Biochemist: Which surface of the target, a bacterial 2Fe-2S iron-sulfur cluster binding domain, does this antibody Fv cover? Here are the sequences.

Target: MADDTIQLEVDLDGAHHTLACGRNEPLLTAMLRLGLKAPHSCRMGECGTCMCTLLEGKVHLRNNEVLDPDDLAQGWILACQAIADTPTVKVKFPD

Starting design: VH: EVQLVESGGGVVQPGGSLRLSCVASGFTVSDYSFNWVRQAPGKGLEWVAFVWRIINKQYYAESVRGRFTISRDDSKNTVFLQMDSLRPEDTAIYYCAKDPGYRRGSSAPHYFDHWGQGTLVTVSS VL: QSALTQPASVSGSPGQSITISCTGTSSDTRHRYHVSWYRQHPGEAPKAIIFDASKRPSGISNRFSGSKFGNTASLTISGLQAEDEADYYCAALVKRRRLLFGGGTKVTVL

Backbone model:
Amino acid sequence: MADDTIQLEVDLDGAHHTLACGRNEPLLTAMLRLGLKAPHSCRMGECGTCMCTLLEGKVHLRNNEVLDPDDLAQGWILACQAIADTPTVKVKFPD
Amino acid sequence: EVQLVESGGGVVQPGGSLRLSCVASGFTVSDYSFNWVRQAPGKGLEWVAFVWRIINKQYYAESVRGRFTISRDDSKNTVFLQMDSLRPEDTAIYYCAKDPGYRRGSSAPHYFDHWGQGTLVTVSS
Amino acid sequence: QSALTQPASVSGSPGQSITISCTGTSSDTRHRYHVSWYRQHPGEAPKAIIFDASKRPSGISNRFSGSKFGNTASLTISGLQAEDEADYYCAALVKRRRLLFGGGTKVTVL
């Protein structure tokens, strides 16, 4: 069970949260499952409402129609499409 | 009551510059995202620019990229469109439009929920 | 023209229903989640009547309904009234967070 998850840390609205996220589970899905009110809309990588910054760890995006290379270089990700590639991931939503 | 009021339109020669203002009332500019949409005489609507207020990210139509800059000033509750290197094809009514998209703690739609009355920009020699 | 195709005009009689189509014709405009509709009376700013393909903003009559099937979004106006005579535009959120408008449809109430 623990080997099937990663540690997801989320800064949202001034609060810090630590939760378990599946190895193939989008970060947003884990957040919503555990009751976090993370911003989202399309959940398909089209709108960017779920944009957050990656502070620690690595992810890959299943789909990305919003973020350009400069956005990615600055650490922006789409929480609805991001899959963790490291055992710990930390993200921060804009205030 | 939610209102958006555009100003700063006028007549300018090709290659000139104008700065449009969009003053908001009834809500706080820093809570929302904004668009500029234009409509040339007798033509349809054309999206011009978008700004995500809280993350300070801007997007532009290809027709205006590199010439126009969308910005905001929270202290004046105002959104701006700086238009440089103006061309005759930029002649249009320019509307400011609010996007409810990003909201804390909830899913948010993306559409133009409130529009100003528009300001006319004429680019002619 | 626009990669969102609308008919140039649609007409109907008072009390009837009409439907306006908006079809994505490119890879950028097909299968979009965020589709919205705007009404514009002559000399006025546009007003939102549908968002997310089928949802109505607060204050919009239930005579306006939206749907989407495949690459085509549709706006239906039931119980057509004289005030419905206007131009109607669809819009879709596309790649790189851009928005595209359809070419517009003039609705005439006969």

Structural biologist: Mainly the cysteine-rich loop from P39 to T49, a hydrophobic patch of M51, W76 and P94, and the acidic E65, D68 and D71. All structures and binding changes here are a model's predictions, not observations. Numbering is sequential along each chain; binder residues carry VH or VL, and the rest are the target's.

Biochemist: Each step is compared with the baseline, the best design so far. What do VH A108P in CDR-H3 and VL R32P in CDR-L1 do?

Structural biologist: The VH A108 backbone hydrogen-bonds to H40 and S41, while VL R32 forms salt bridges with E46 and E65. The predicted loss is large. VH P108 rests on T49, VL P32 has no stable contact, and the pose shifts. Proline lacks both a backbone NH and a charge, which could hurt at either site.

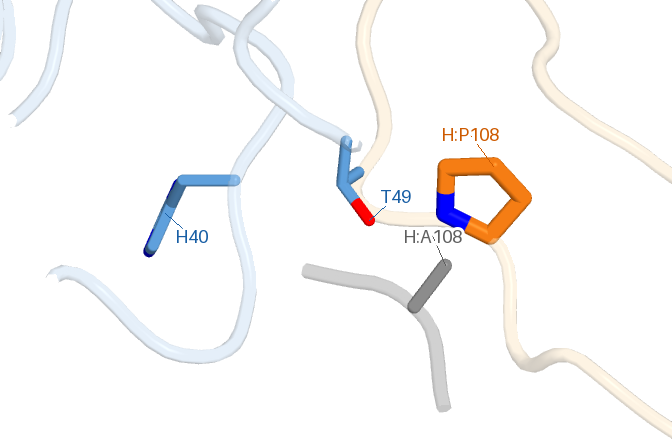
VH A108P near H40 and T49, with the old side chain gray, the new one orange and target residues blue. The close-ups each come from a single predicted structure, whose polar contacts are dashed; the description keeps to bonds found in a majority of the models.

Biochemist: What about VH K57N in CDR-H2 with VL Y33L?

Structural biologist: VH K57 pairs with D68 and D71; VL Y33 lies against C42 and M44, its backbone bonding to E46. This comes out far behind in the prediction. No reliable pose emerges, so lost charge pairing is only a possible cause.

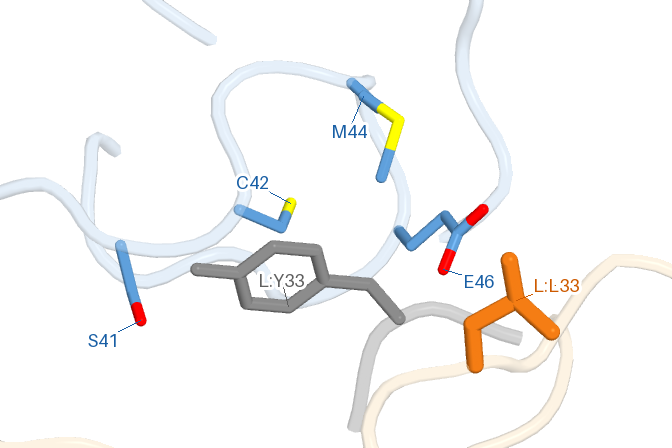
VL Y33L laid onto the earlier pose, beside S41, C42, M44 and E46.

Biochemist: And VH R103H with VL Y33H?

Structural biologist: VH R103 has no lasting contact, and VL Y33 again starts on C42, M44 and E46. The pair is predicted to be deleterious. VH H103 stays unengaged, while VL H33 touches M44 and hydrogen-bonds to E46 but leaves C42. The smaller ring may cover the loop less well.

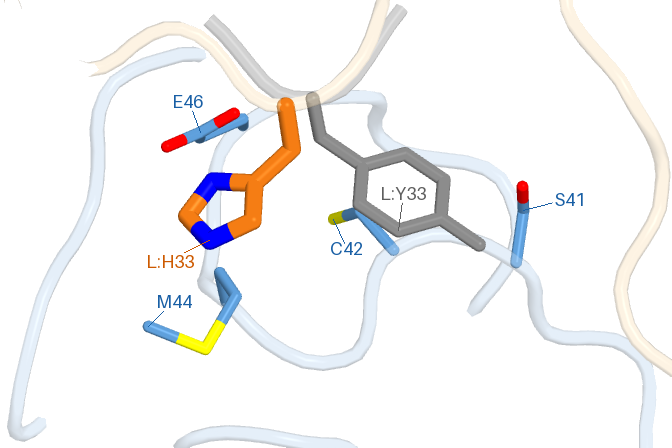
VL Y33H with S41, C42, M44 and E46.

Biochemist: Suppose VL Y33F comes with VL K95G in CDR-L3?

Structural biologist: Besides the tyrosine's loop contacts, that involves VL K95, which leans on E65. The result is a predicted loss. VL F33 disengages, VL G95 only grazes E65, and the links from VL R32 to E65 and VL H34 to S41 disappear. Either mutation might loosen the light chain's hold.

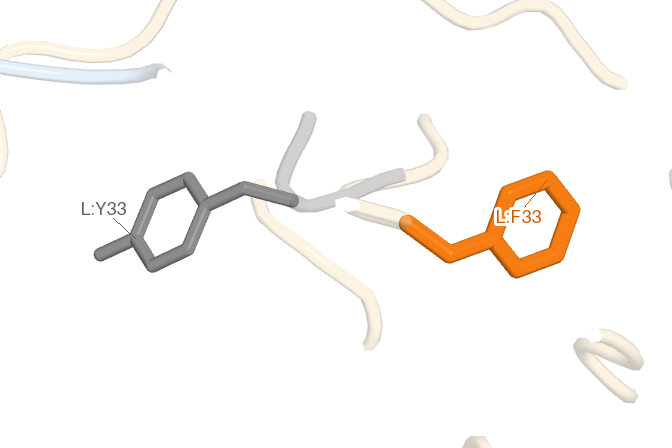
VL Y33F, with the old binder laid onto the new pose and no target residue close enough to draw.

Biochemist: How do VH S106N, VH A108G and VL Y33K fare?

Structural biologist: VH S106 brushes P39, VH A108 bonds to H40 and S41, and VL Y33 covers C42 and M44. The variant falls behind in the prediction. VH N106 contacts nothing steadily, VH G108 keeps only S41, and VL K33 bonds to the C42 backbone. VH R104 also loses its salt bridge to D13, so a looser CDR-H3 may contribute.

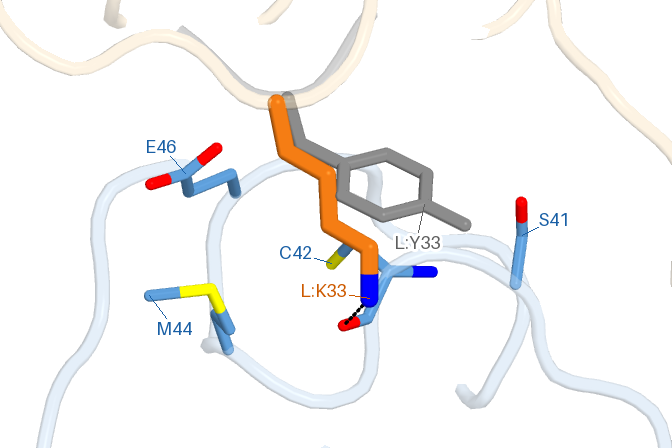
VL Y33K beside S41, C42, M44 and E46.

Biochemist: And VL Y33K with VH I55L and VH Y102F instead?

Structural biologist: The VL tyrosine starts as before. VH I55 sits on M51, W76 and P94; VH Y102 touches P39 and bonds to the P94 backbone. A loss is predicted. VL K33 again bonds to C42, VH L55 keeps M51 and W76, and VH F102 moves to G48 and T49. Both VH residues release P94, which may matter.

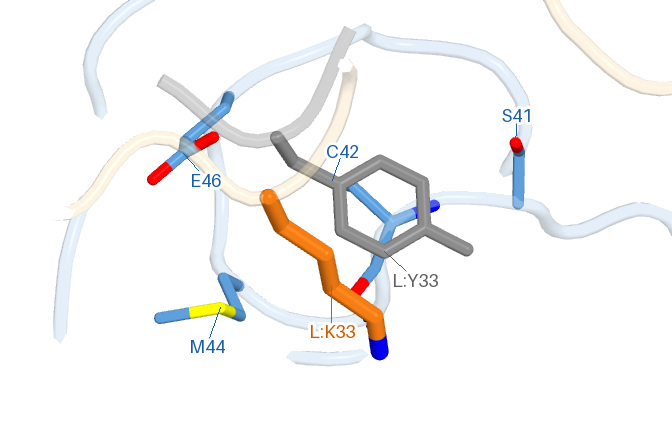
VL Y33K in this combination, with S41, C42, M44 and E46.

Biochemist: What happens with VH S106G and VH H110L?

Structural biologist: VH S106 only skims P39, while VH H110 touches C47 and hydrogen-bonds to T49. Together they give a predicted gain and become the baseline. VH G106 makes a backbone bond with H40, and VH L110 keeps C47 without the T49 bond. Glycine's flexibility may let the backbones meet, and leucine may suit the nonpolar cysteine surface.

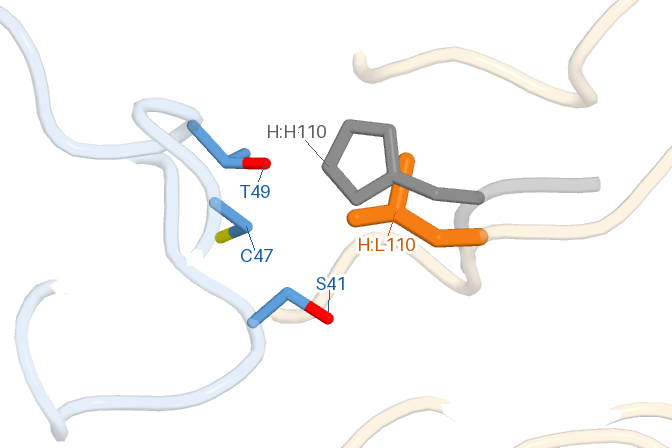
VH H110L with S41, C47 and T49.

Biochemist: Then VH S107I with VL H31L?

Structural biologist: VH S107 rests against H40, and VL H31 is at the fringe of E46. They are predicted to be strongly deleterious. VH I107 still meets H40, VL L31 has no stable partner, VL Y33 loses its E46 bond, and VL R97 no longer packs against C47. Branching beside H40 or a disturbed CDR-L1 could be responsible.

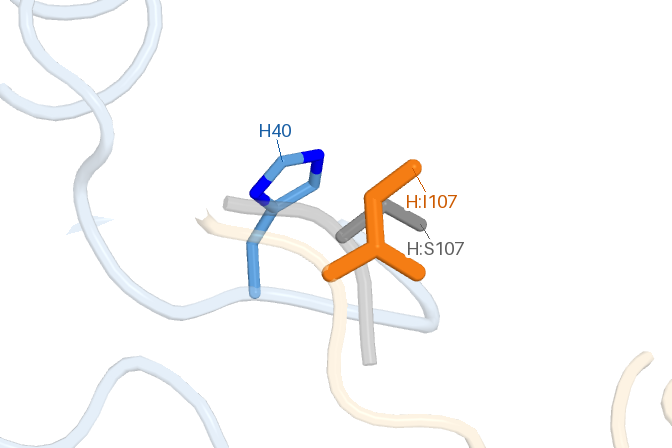
VH S107I next to H40.

Biochemist: What of VH I55R, VH G105D and VH A108V?

Structural biologist: In this baseline VH I55 contacts M51 and W76, VH G105 grazes K37, and VH A108 bonds to H40 and S41. The trio comes out ahead in the prediction and is carried forward. VH R55 keeps that packing and adds a salt bridge to D71, VH V108 keeps its bonds and adds T49, and VH D105 lightly touches L32, K37, A38 and H40. These additions may outweigh VL Y33 releasing C42 and E46. VL H34 also switches from S41 to C42.

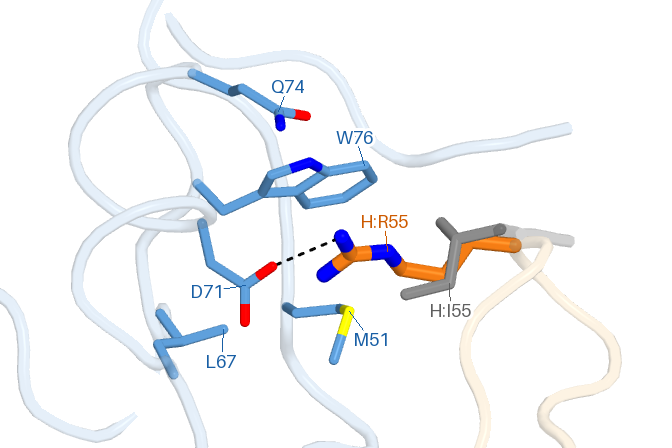
VH I55R among M51, L67, D71, Q74 and W76.

Biochemist: How about VH G106F, VH L110Y and VL V94S?

Structural biologist: VH G106 bonds to H40, VH L110 nestles against S41, C42 and C47, and VL V94 just reaches E65. A large loss is predicted. VH F106 and VL S94 make no steady contact, VH Y110 merely brushes S41, and VH V108 loses its H40 bond. The rings are probably too bulky for this close approach.

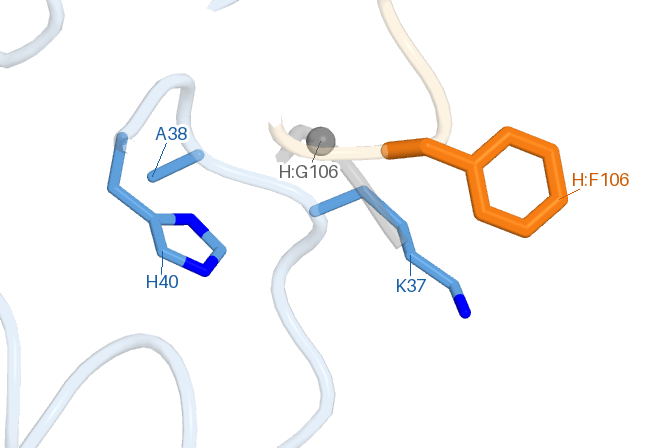
VH G106F near K37, A38 and H40.

Biochemist: And VH R55Y, VH P109A and VL H34F?

Structural biologist: VH R55 engages M51, W76 and D71, VH P109 skims S41, and VL H34 bonds to C42. This set comes out behind in the prediction. VH Y55 touches M51, W76 and P94 and bonds to the T49 and M51 backbones, but the D71 bridge goes. VH A109 disengages, VL F34 only packs on C42, VH I54 leaves M51 and P94, and VH K57 releases D68. Those losses may outweigh the tyrosine's contacts.

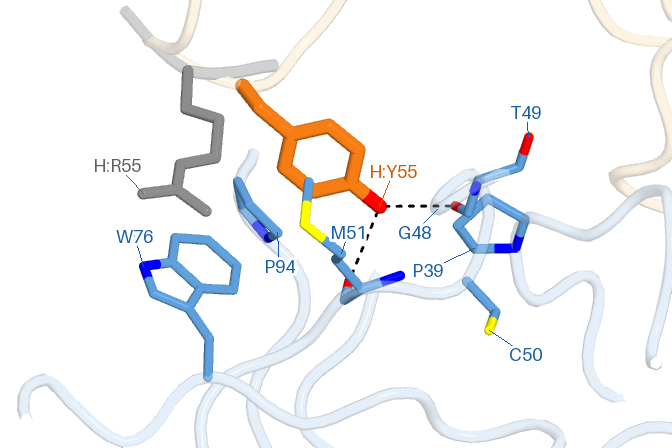
VH R55Y with surrounding residues including T49, M51, W76 and P94.

Biochemist: What does VH R55W do alongside VL V94G?

Structural biologist: The arginine again starts on M51, W76 and D71, with VL V94 at the edge of E65. The pair is predicted to be beneficial and becomes the baseline. VH W55 spans M51, C52, W76 and P94, VH K57 now also leans on W76, and VL G94 grazes E46. Broad hydrophobic coverage plausibly repays the lost salt bridge, though the glycine may contribute.

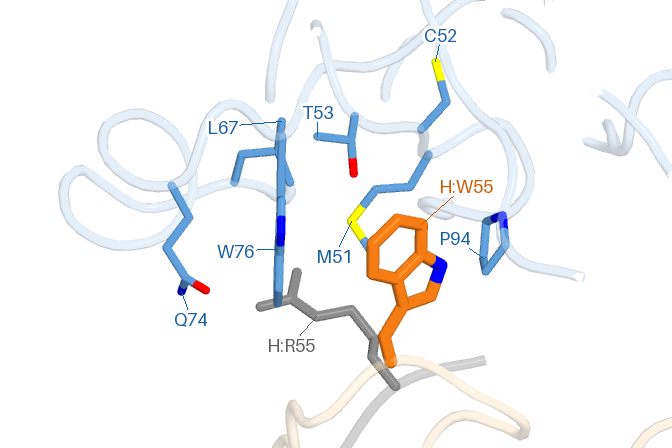
VH R55W among residues including M51, C52, W76 and P94.

Biochemist: Now VH K57L with VH S107T?

Structural biologist: VH K57 bridges D68 and D71 and touches W76; VH S107 lies on H40. The prediction puts this far behind. VH T107 keeps H40, while VH L57 settles on M51 and W76, and VH W55 loses M51 and C52. Leucine cannot pair with the aspartates and may displace the tryptophan, although branching at VH 107 is also suspect.

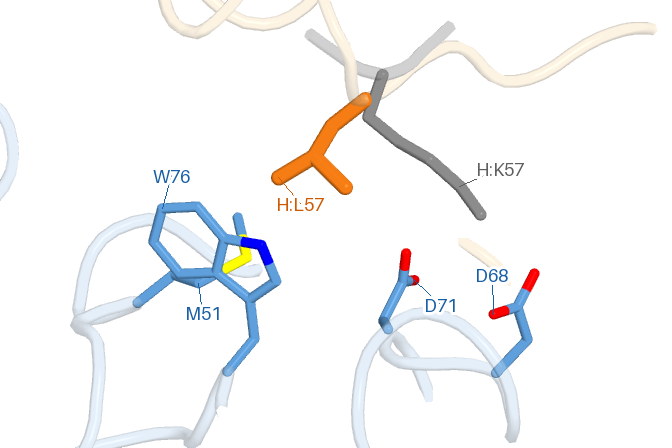
VH K57L with M51, D68, D71 and W76.

Biochemist: And VH W55L with VH V108H?

Structural biologist: VH W55 covers M51, C52, W76 and P94, and VH V108 engages H40, S41 and T49. The predicted loss is large. VH H108 preserves those contacts, but VH L55 reaches only M51 and W76; VH W52 also loses T49, and VH K57 loses W76. That points toward reduced hydrophobic coverage, without clearing the histidine.

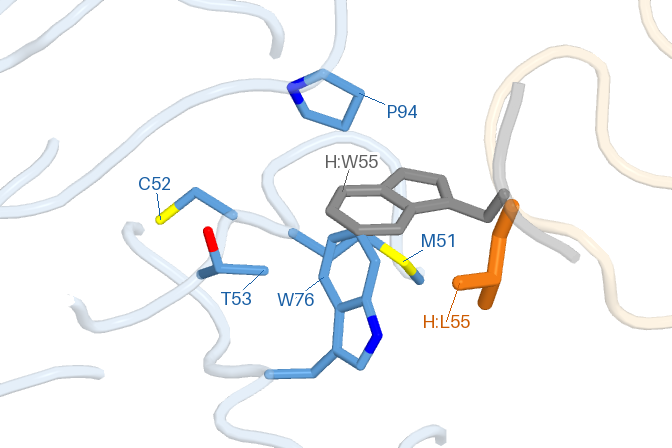
VH W55L with M51, C52, T53, W76 and P94.

Biochemist: What about VH R53N with VL K95R?

Structural biologist: VH R53 hardly reaches D95, and VL K95 lies against E65. This is predicted to be neutral, so the baseline stays. VH N53 has no stable contact, and VL R95 still meets E65. Trading a marginal contact away and one long cation for another probably changes little.

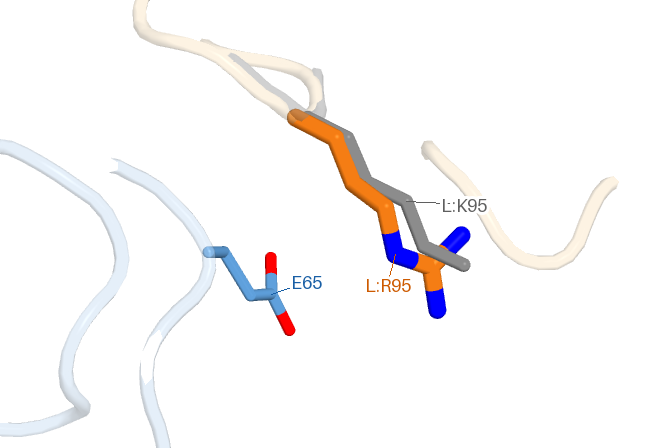
VL K95R beside E65.

Biochemist: Which design is best overall?

Structural biologist: The one carrying VH I55W, G105D, S106G, A108V and H110L, plus VL V94G. It comes out far ahead of the start in the prediction, with a confidently modelled interface.

Final design: VH: EVQLVESGGGVVQPGGSLRLSCVASGFTVSDYSFNWVRQAPGKGLEWVAFVWRIWNKQYYAESVRGRFTISRDDSKNTVFLQMDSLRPEDTAIYYCAKDPGYRRDGSVPLYFDHWGQGTLVTVSS VL: QSALTQPASVSGSPGQSITISCTGTSSDTRHRYHVSWYRQHPGEAPKAIIFDASKRPSGISNRFSGSKFGNTASLTISGLQAEDEADYYCAALGKRRRLLFGGGTKVTVL

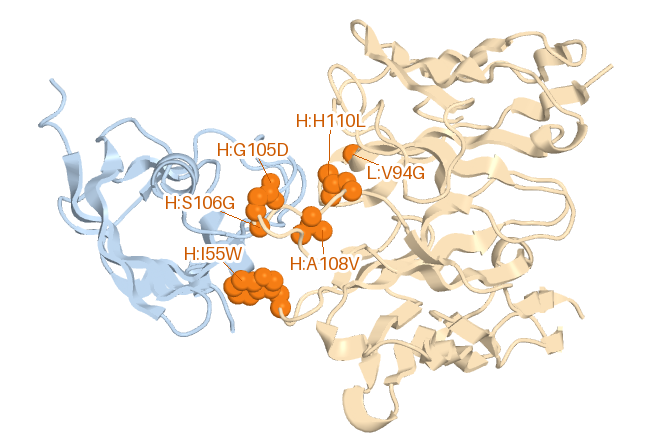
The final complex, target pale blue and binder pale orange, with side chains that differ from the start as orange spheres.

Biochemist: So what does this target want from a binder?

Structural biologist: Mutations always came in groups, so single-position preferences are inferences. The predictions favor tryptophan at VH 55 over the M51, C52, W76 and P94 patch, flanked by VH W52 and VH I54, with lysine at VH 57 facing D68 and D71. Along H40 and S41 they favor backbone hydrogen bonds and compact side chains: VH G106, VH S107 and VH V108, then VH L110 against C47. The acidic E46 and E65 suit VL R32, with lysine or arginine at VL 95.

They disfavor removing the charge at VH 57 or VL 32, leucine at VH 55, branching at VH 107, proline at VH 108, and large rings at VH 106 and VH 110. Every variant replacing VL Y33 also shows a predicted loss, so it is safer kept, although its own contacts fade in the final model.